# Editing a minibinder against a Tse2 toxin domain

The target is the Tse2 ADP-ribosyltransferase toxin domain-containing protein from Caballeronia choica.

Target sequence: MSDKTKVDLFRSIHKTTPGFEHGPIVDDKAVIGVLYPDFEIRDLGRGKTRAADVETFTGDGGVKMVRTGGGTSLFDKAFALPGGTKFWYCFKIPTDTIIPDSLKVRFTDKNERFKANHYQIEVKTGTMSVDAMKGALDNMARNAIVRLVELGDIKPSVLVH

Starting binder: QIRENLTKEEAKELLMFYFDNEGNDVALLEKLKSKIPEFADKSDDDLYDVLEKALVKLFDTTDDEKYKKAIQKFFLEYAEYQEENQ

Modelled complex:
């Protein structure tokens, strides 16, 4: 039996993120990639960079792999990030959302600045391909949509704001 | 008298200072304290709270797209660095 989330969790997406111009849910479906971590270091400009959220490496046959230990940031509070609803979308993963067998959700720490508990969606054990992790994350987002529909929370443009 | 908020012009000035100094958070907070002596005893968290409130207000009230874009980028950069808390 698959594990399930134990609390409501929220994925923050900055409103300027490419591909999310219409929010994290379009036509009652999660936008592909809503739960993806940063797989690559990002250049923020002006000499600033942001580390990747996960460690990747090239495995057998040239397959791009991801190692457990890092992952997709979630908070247990909607709009926990600075600037709130003006700058962020939140994608809700309600309590009892099925977690794909290859993934886990781990509590990492309490963020005192944002006054919320921080969690990560991680590779459950060892390694998996980047493409497999993406597929599992999209399945998890779909499982969250199923729960939102069951709870009566989902309607066009109805998300936590 | 205890000053609680930044003016619109002070918020603009601090925002531009942040980007002119390559997004240096330490320099930004020192500039804030030196420019506004009433804030000299505030913690870094309190200084960020004051700045965040002022920048949200500036975003809502300005017609200048330069400032709107800069504020969006400020909040993205700030959140990204804070999320690196492990």

Every structure and outcome here comes from computer prediction, not from experiment.

## Round 1: E83D

Q: If E83D goes into helix 4 of the starting binder, our first incumbent, is the predicted complex more or less stable?

A: Less stable. The binder's E83 forms a salt bridge with the target's R50. D83 keeps it and adds a hydrogen bond to target S73, so the contacts alone don't explain the drop. The shorter side chain may fit less comfortably.

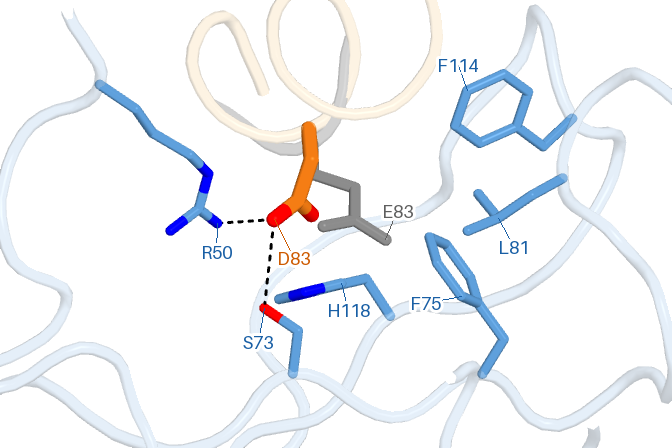
E83D near target R50 and S73, with the old side chain in gray, the new one in orange and target residues in blue. Only one of the repeated predictions is pictured each time, with dashes for its possible hydrogen bonds; the text follows the consensus of the predictions, so the two can differ.

## Round 2: E83P

Q: Assume E83P is introduced. Is binding predicted to drop?

A: Yes, it is. The bridge to target R50 disappears and the binder shifts, bringing P83 against target D53 and binder Y48 against target R113. Proline lacks a backbone hydrogen-bond donor and may distort helix 4.

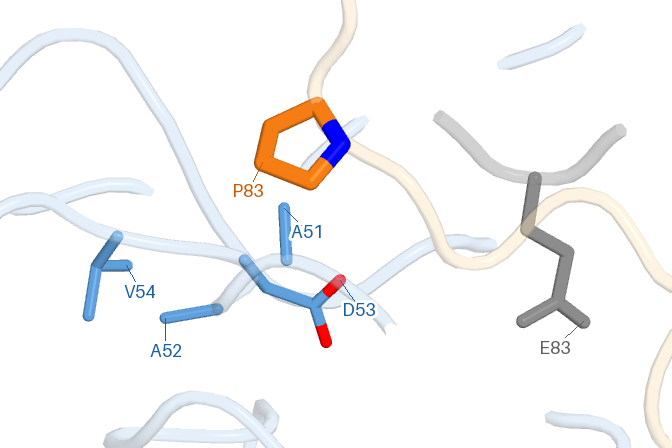
E83P near target A51, A52, D53 and V54, with the old binder laid onto the new pose.

## Round 3: E83Q

Q: Does E83Q raise, lower or preserve predicted binding?

A: It roughly preserves it. Q83 gives up the bridge to target R50 and rests against target F114. Glutamine matches glutamate's length while aspartate and proline fall short, which suggests that reach matters more than negative charge here. With no gain, the incumbent keeps E83.

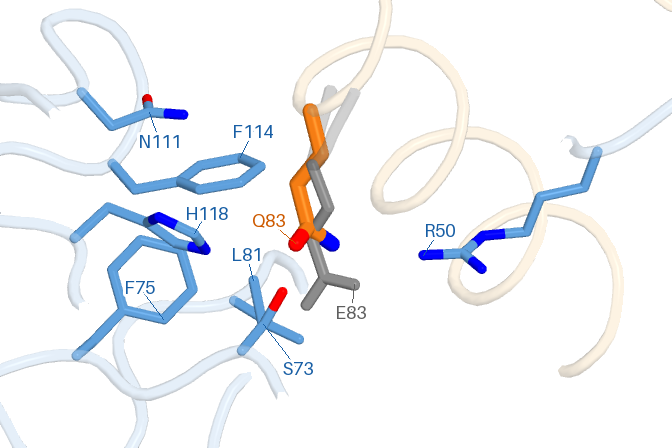
E83Q near target R50, F75 and F114.

## Round 4: D60Y

Q: Does D60Y, in helix 3, reduce the binder's predicted affinity?

A: Yes, sharply. The binder's D60 lies against target K86 and forms a salt bridge with it, whereas the variant has no reliable placement on the target. Trading a small acid for a bulky neutral ring probably removes an important anchor.

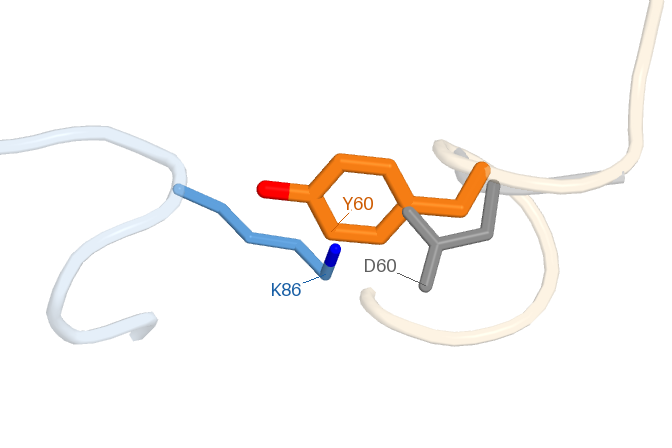
D60Y near target K86, with the variant laid onto the earlier design's pose.

## Round 5: K73H

Q: Is the K73H variant expected to bind less or more avidly than the incumbent?

A: About equally. In helix 4, K73 puts a positive charge near the target's R46, while H73 makes no lasting contact. The apparent repulsion seems to cost little, and K73 stays.

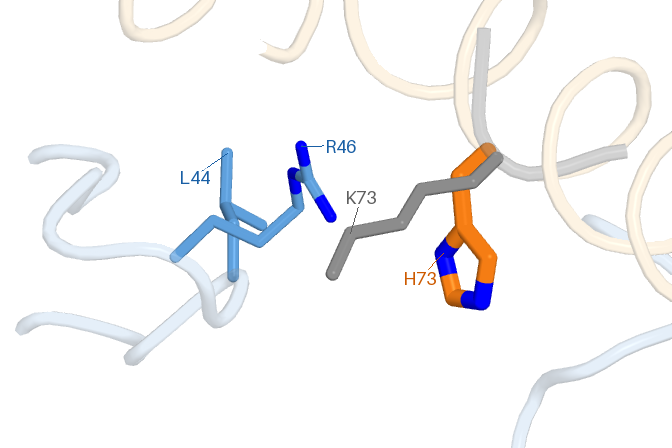
K73H near target L44 and R46.

## Round 6: D45F+Q72W

Q: With D45F+Q72W in the binder, is the modelled complex more or less stable?

A: Far less stable. In helix 3, D45 only grazes target R113. In helix 4, Q72 has a backbone hydrogen bond with target H14 and sits against target F87. With both rings added, the predicted pose becomes unreliable. Tryptophan may crowd its site, but either edit could be responsible.

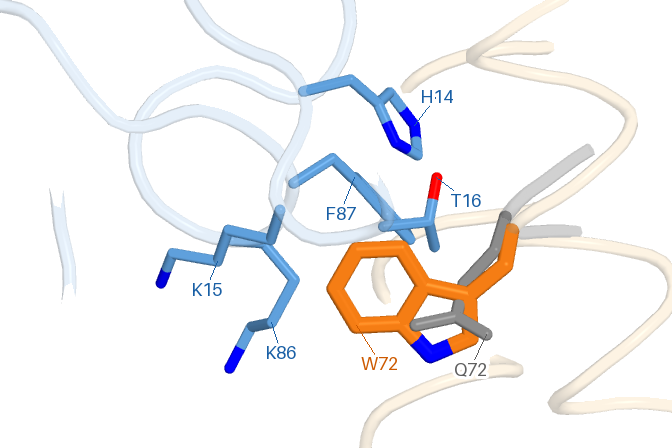
Q72W near target H14, T16 and F87.

## Round 7: D60G+Y78F

Q: Suppose D60G+Y78F is introduced. Is binding predicted to drop?

A: Yes, steeply. Glycine removes the acid facing target K86 and tends to weaken helices. Y78, in helix 4, touches target P82 and hydrogen-bonds to target R113; phenylalanine keeps the ring but lacks the hydroxyl. No dependable pose emerges, and the two effects can't be separated.

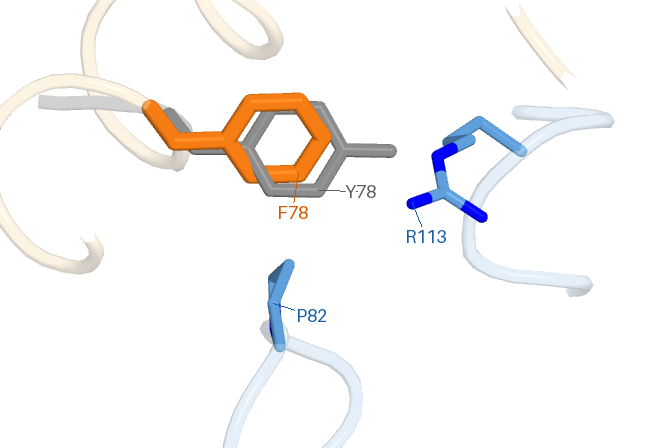
Y78F near target P82 and R113.

## Round 8: D60Q+Y81E

Q: Does D60Q+Y81E raise, lower or preserve computed binding?

A: It lowers it greatly. Glutamine cannot replace D60's salt bridge to target K86, and the binder again lacks a convincing pose. Y81, in helix 4, has no consistent target contact, though its loss could still matter. Large, tiny and polar replacements for D60 all accompany large drops, pointing to its charge, but only D60Y tests the position alone.

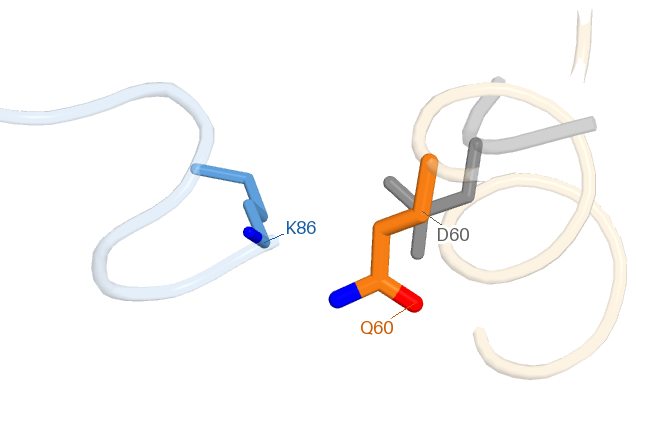
D60Q near target K86.

## Round 9: N85Q

Q: Does N85Q reduce predicted affinity?

A: No, it leaves it about as is. Neither amide holds a contact with the target from this spot at the end of helix 4, so the extra length probably has little to act on. N85 stays.

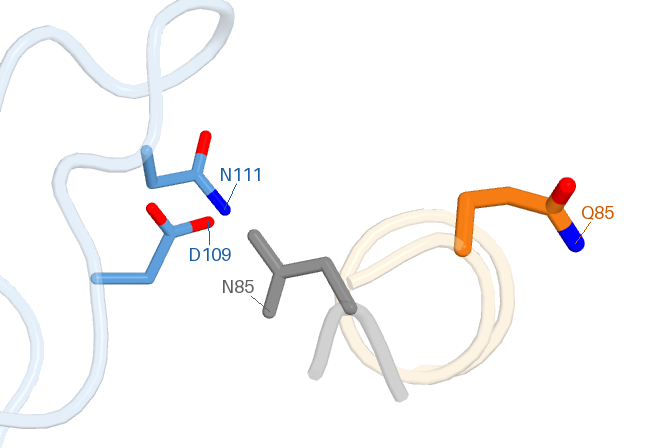
N85Q near target D109 and N111.

## Round 10: E80Q

Q: Is the E80Q variant predicted to bind less or more avidly than the incumbent?

A: About equally. In helix 4, E80 forms a salt bridge with target R42 and leans on target R50. Q80 retains only the R50 packing, so this bridge appears dispensable. The starting design remains the incumbent.

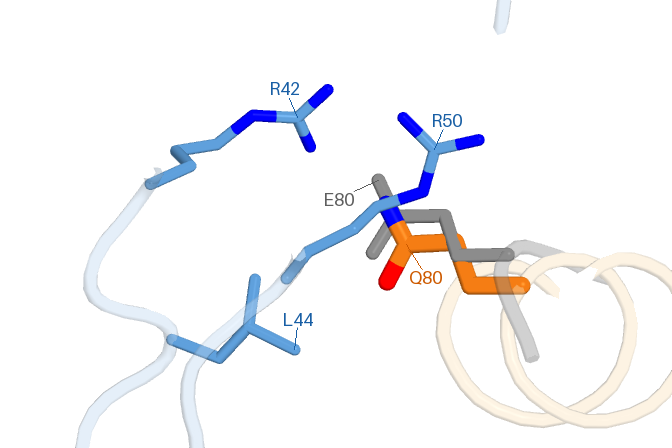
E80Q near target R42, L44 and R50.

## Round 11: Q82M+Q86Y

Q: If Q82M+Q86Y goes in, is the predicted complex more or less stable?

A: More stable. Q82, in helix 4, touches target F114, and M82 reaches both F114 and R113. At the binder's tail, Q86 has no persistent partner, but Y86 settles against target R113. Methionine and tyrosine plausibly cover the target's aromatic ring and long arginine side chain better, though neither edit can be credited alone. Both join the incumbent.

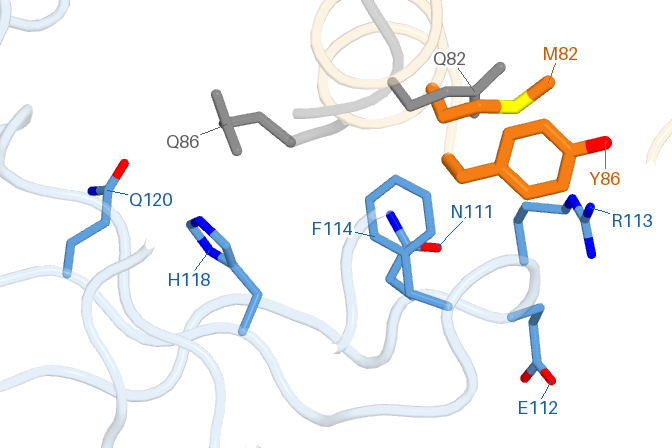
Q82M+Q86Y near target R113 and F114.

## Round 12: L76I

Q: Assume L76I is introduced in helix 4. Is binding predicted to drop?

A: Yes, it falls. Both leucine and isoleucine touch target H14, but the variant loses the contact between binder V56 and target K86. Isoleucine branches closer to the backbone, which may nudge the helices out of place.

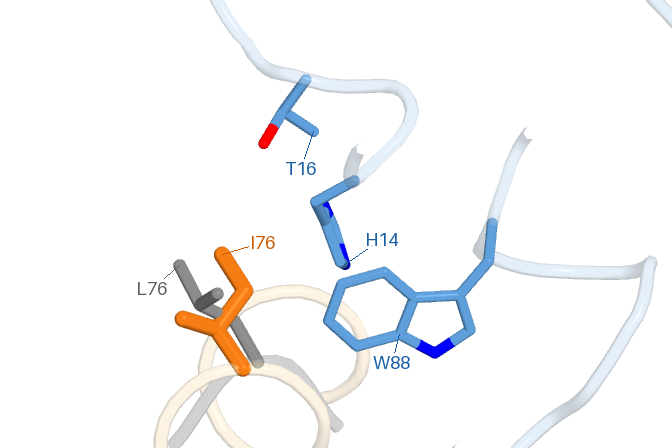
L76I near target H14, T16 and W88.

## Round 13: Q72H

Q: Does Q72H raise, lower or preserve predicted binding?

A: It lowers it. Like the binder's Q72, H72 has a backbone hydrogen bond with target H14 and packs against target T16 and F87, so the contacts offer no explanation. A rigid ring may fit poorly here, which would also agree with the variant carrying Q72W.

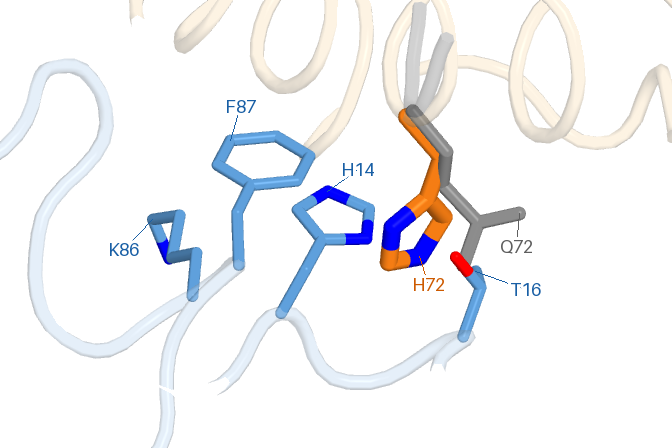
Q72H near target H14, T16 and F87.

## Round 14: L76E+E83K

Q: Does L76E+E83K reduce the binder's computed affinity?

A: Yes, severely. One edit puts a charge where leucine meets target H14, and the other turns the acid paired with target R50 into a like-charged lysine. The variant cannot be placed with confidence, and either edit might be the cause.

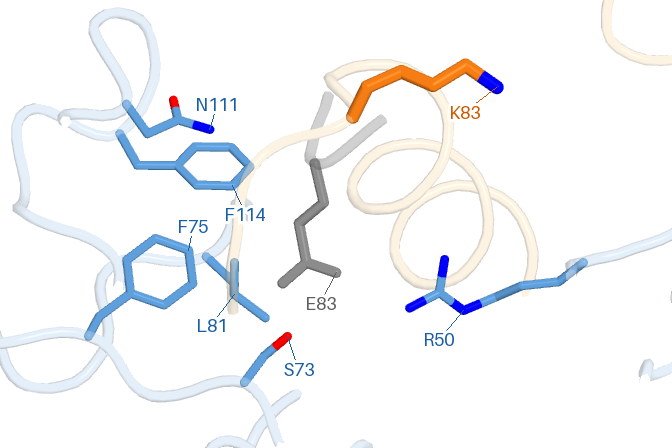
E83K near target R50, S73 and F75, with the variant laid onto the earlier design's pose.

## Round 15: E22G

Q: Is the E22G variant expected to bind less or more avidly than the incumbent?

A: Far more avidly. This binder loop position only brushes target R46 and K48, before and after. The new contacts are in helix 4: E77 meets target L44, A79 meets target P82, and E83 hydrogen-bonds to target S73. Glycine may let the loop turn more easily and the binder sit closer. E22G joins the incumbent.

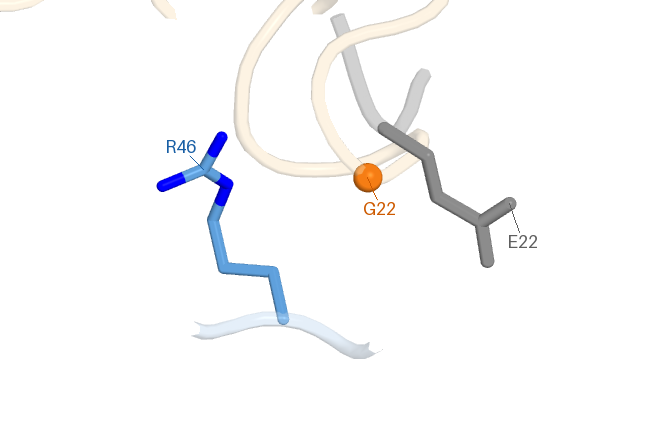
E22G near target R46.

## Round 16: V56A

Q: With V56A in helix 3, is the modelled complex more or less stable?

A: More stable. A56 still touches target K86, as valine does. Elsewhere, binder D45 gains a salt bridge and a backbone hydrogen bond with target R113, while binder E83 loses its bridge to target R50 and gains packing on target F75. Small, helix-friendly alanine may let helix 3 settle better. V56A is carried forward.

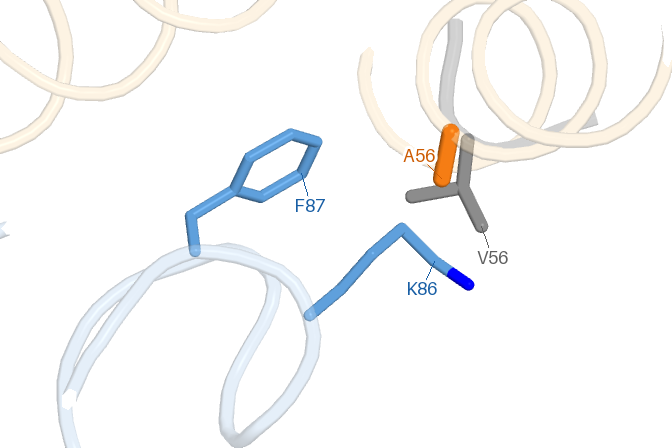
V56A near target K86 and F87.

## Round 17: E52R

Q: Suppose E52R is introduced in helix 3. Is binding predicted to drop?

A: Yes, dramatically. The binder's E52 forms a salt bridge with target R113, as do D45 and D49, and the variant has no trustworthy pose. Reversing the charge likely replaces attraction with repulsion. E52 stays.

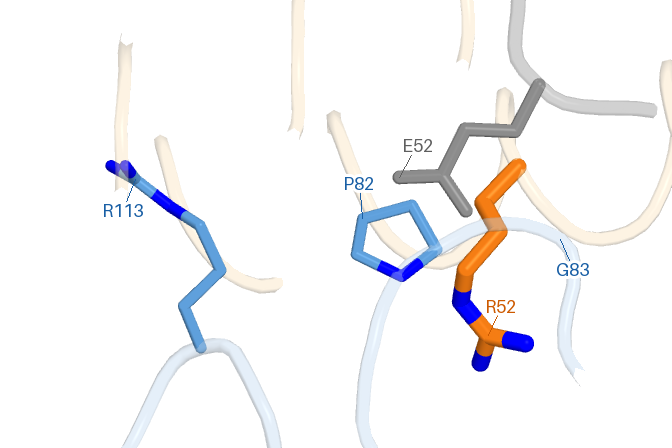
E52R near target P82, G83 and R113.

## What this target wants from a binder

The best design carries E22G+V56A+Q82M+Q86Y. It is predicted to bind far better than the start, with a confidently modelled interface.

Final binder: QIRENLTKEEAKELLMFYFDNGGNDVALLEKLKSKIPEFADKSDDDLYDVLEKALAKLFDTTDDEKYKKAIQKFFLEYAEYMEENY

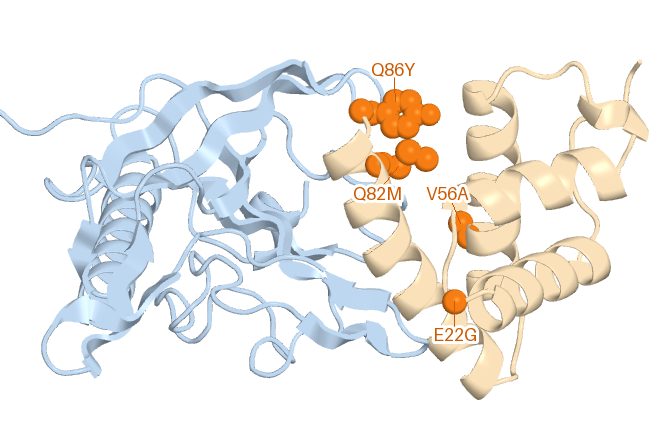
The final complex, with the target in pale blue, the binder in pale orange and the changed side chains as orange spheres.

The predictions favor acids on helix 3, with D60 facing target K86 and D45, D49 and E52 around target R113. Replacing D60 or reversing E52's charge is very costly. Helix 4's acids can be more forgiving: E80 and E83 each tolerate glutamine, though position 83 seems to need a long side chain.

Much of the modelled packing comes from binder F59, I71 and F75 around target F87, with L76 and A79 against target W88. Of these, only L76 is varied, and leucine beats isoleucine. Binder Y18 and the G23 backbone hydrogen-bond to target K48, and binder E77 bridges to target R46 and K48, all untested by edits.

The predictions also favor small residues at binder positions 22 and 56, and the M82 and Y86 pair over the target's R113–F114 patch. They argue against rings at position 72, aspartate or proline at 83, and placing new positive charges opposite the target's arginines.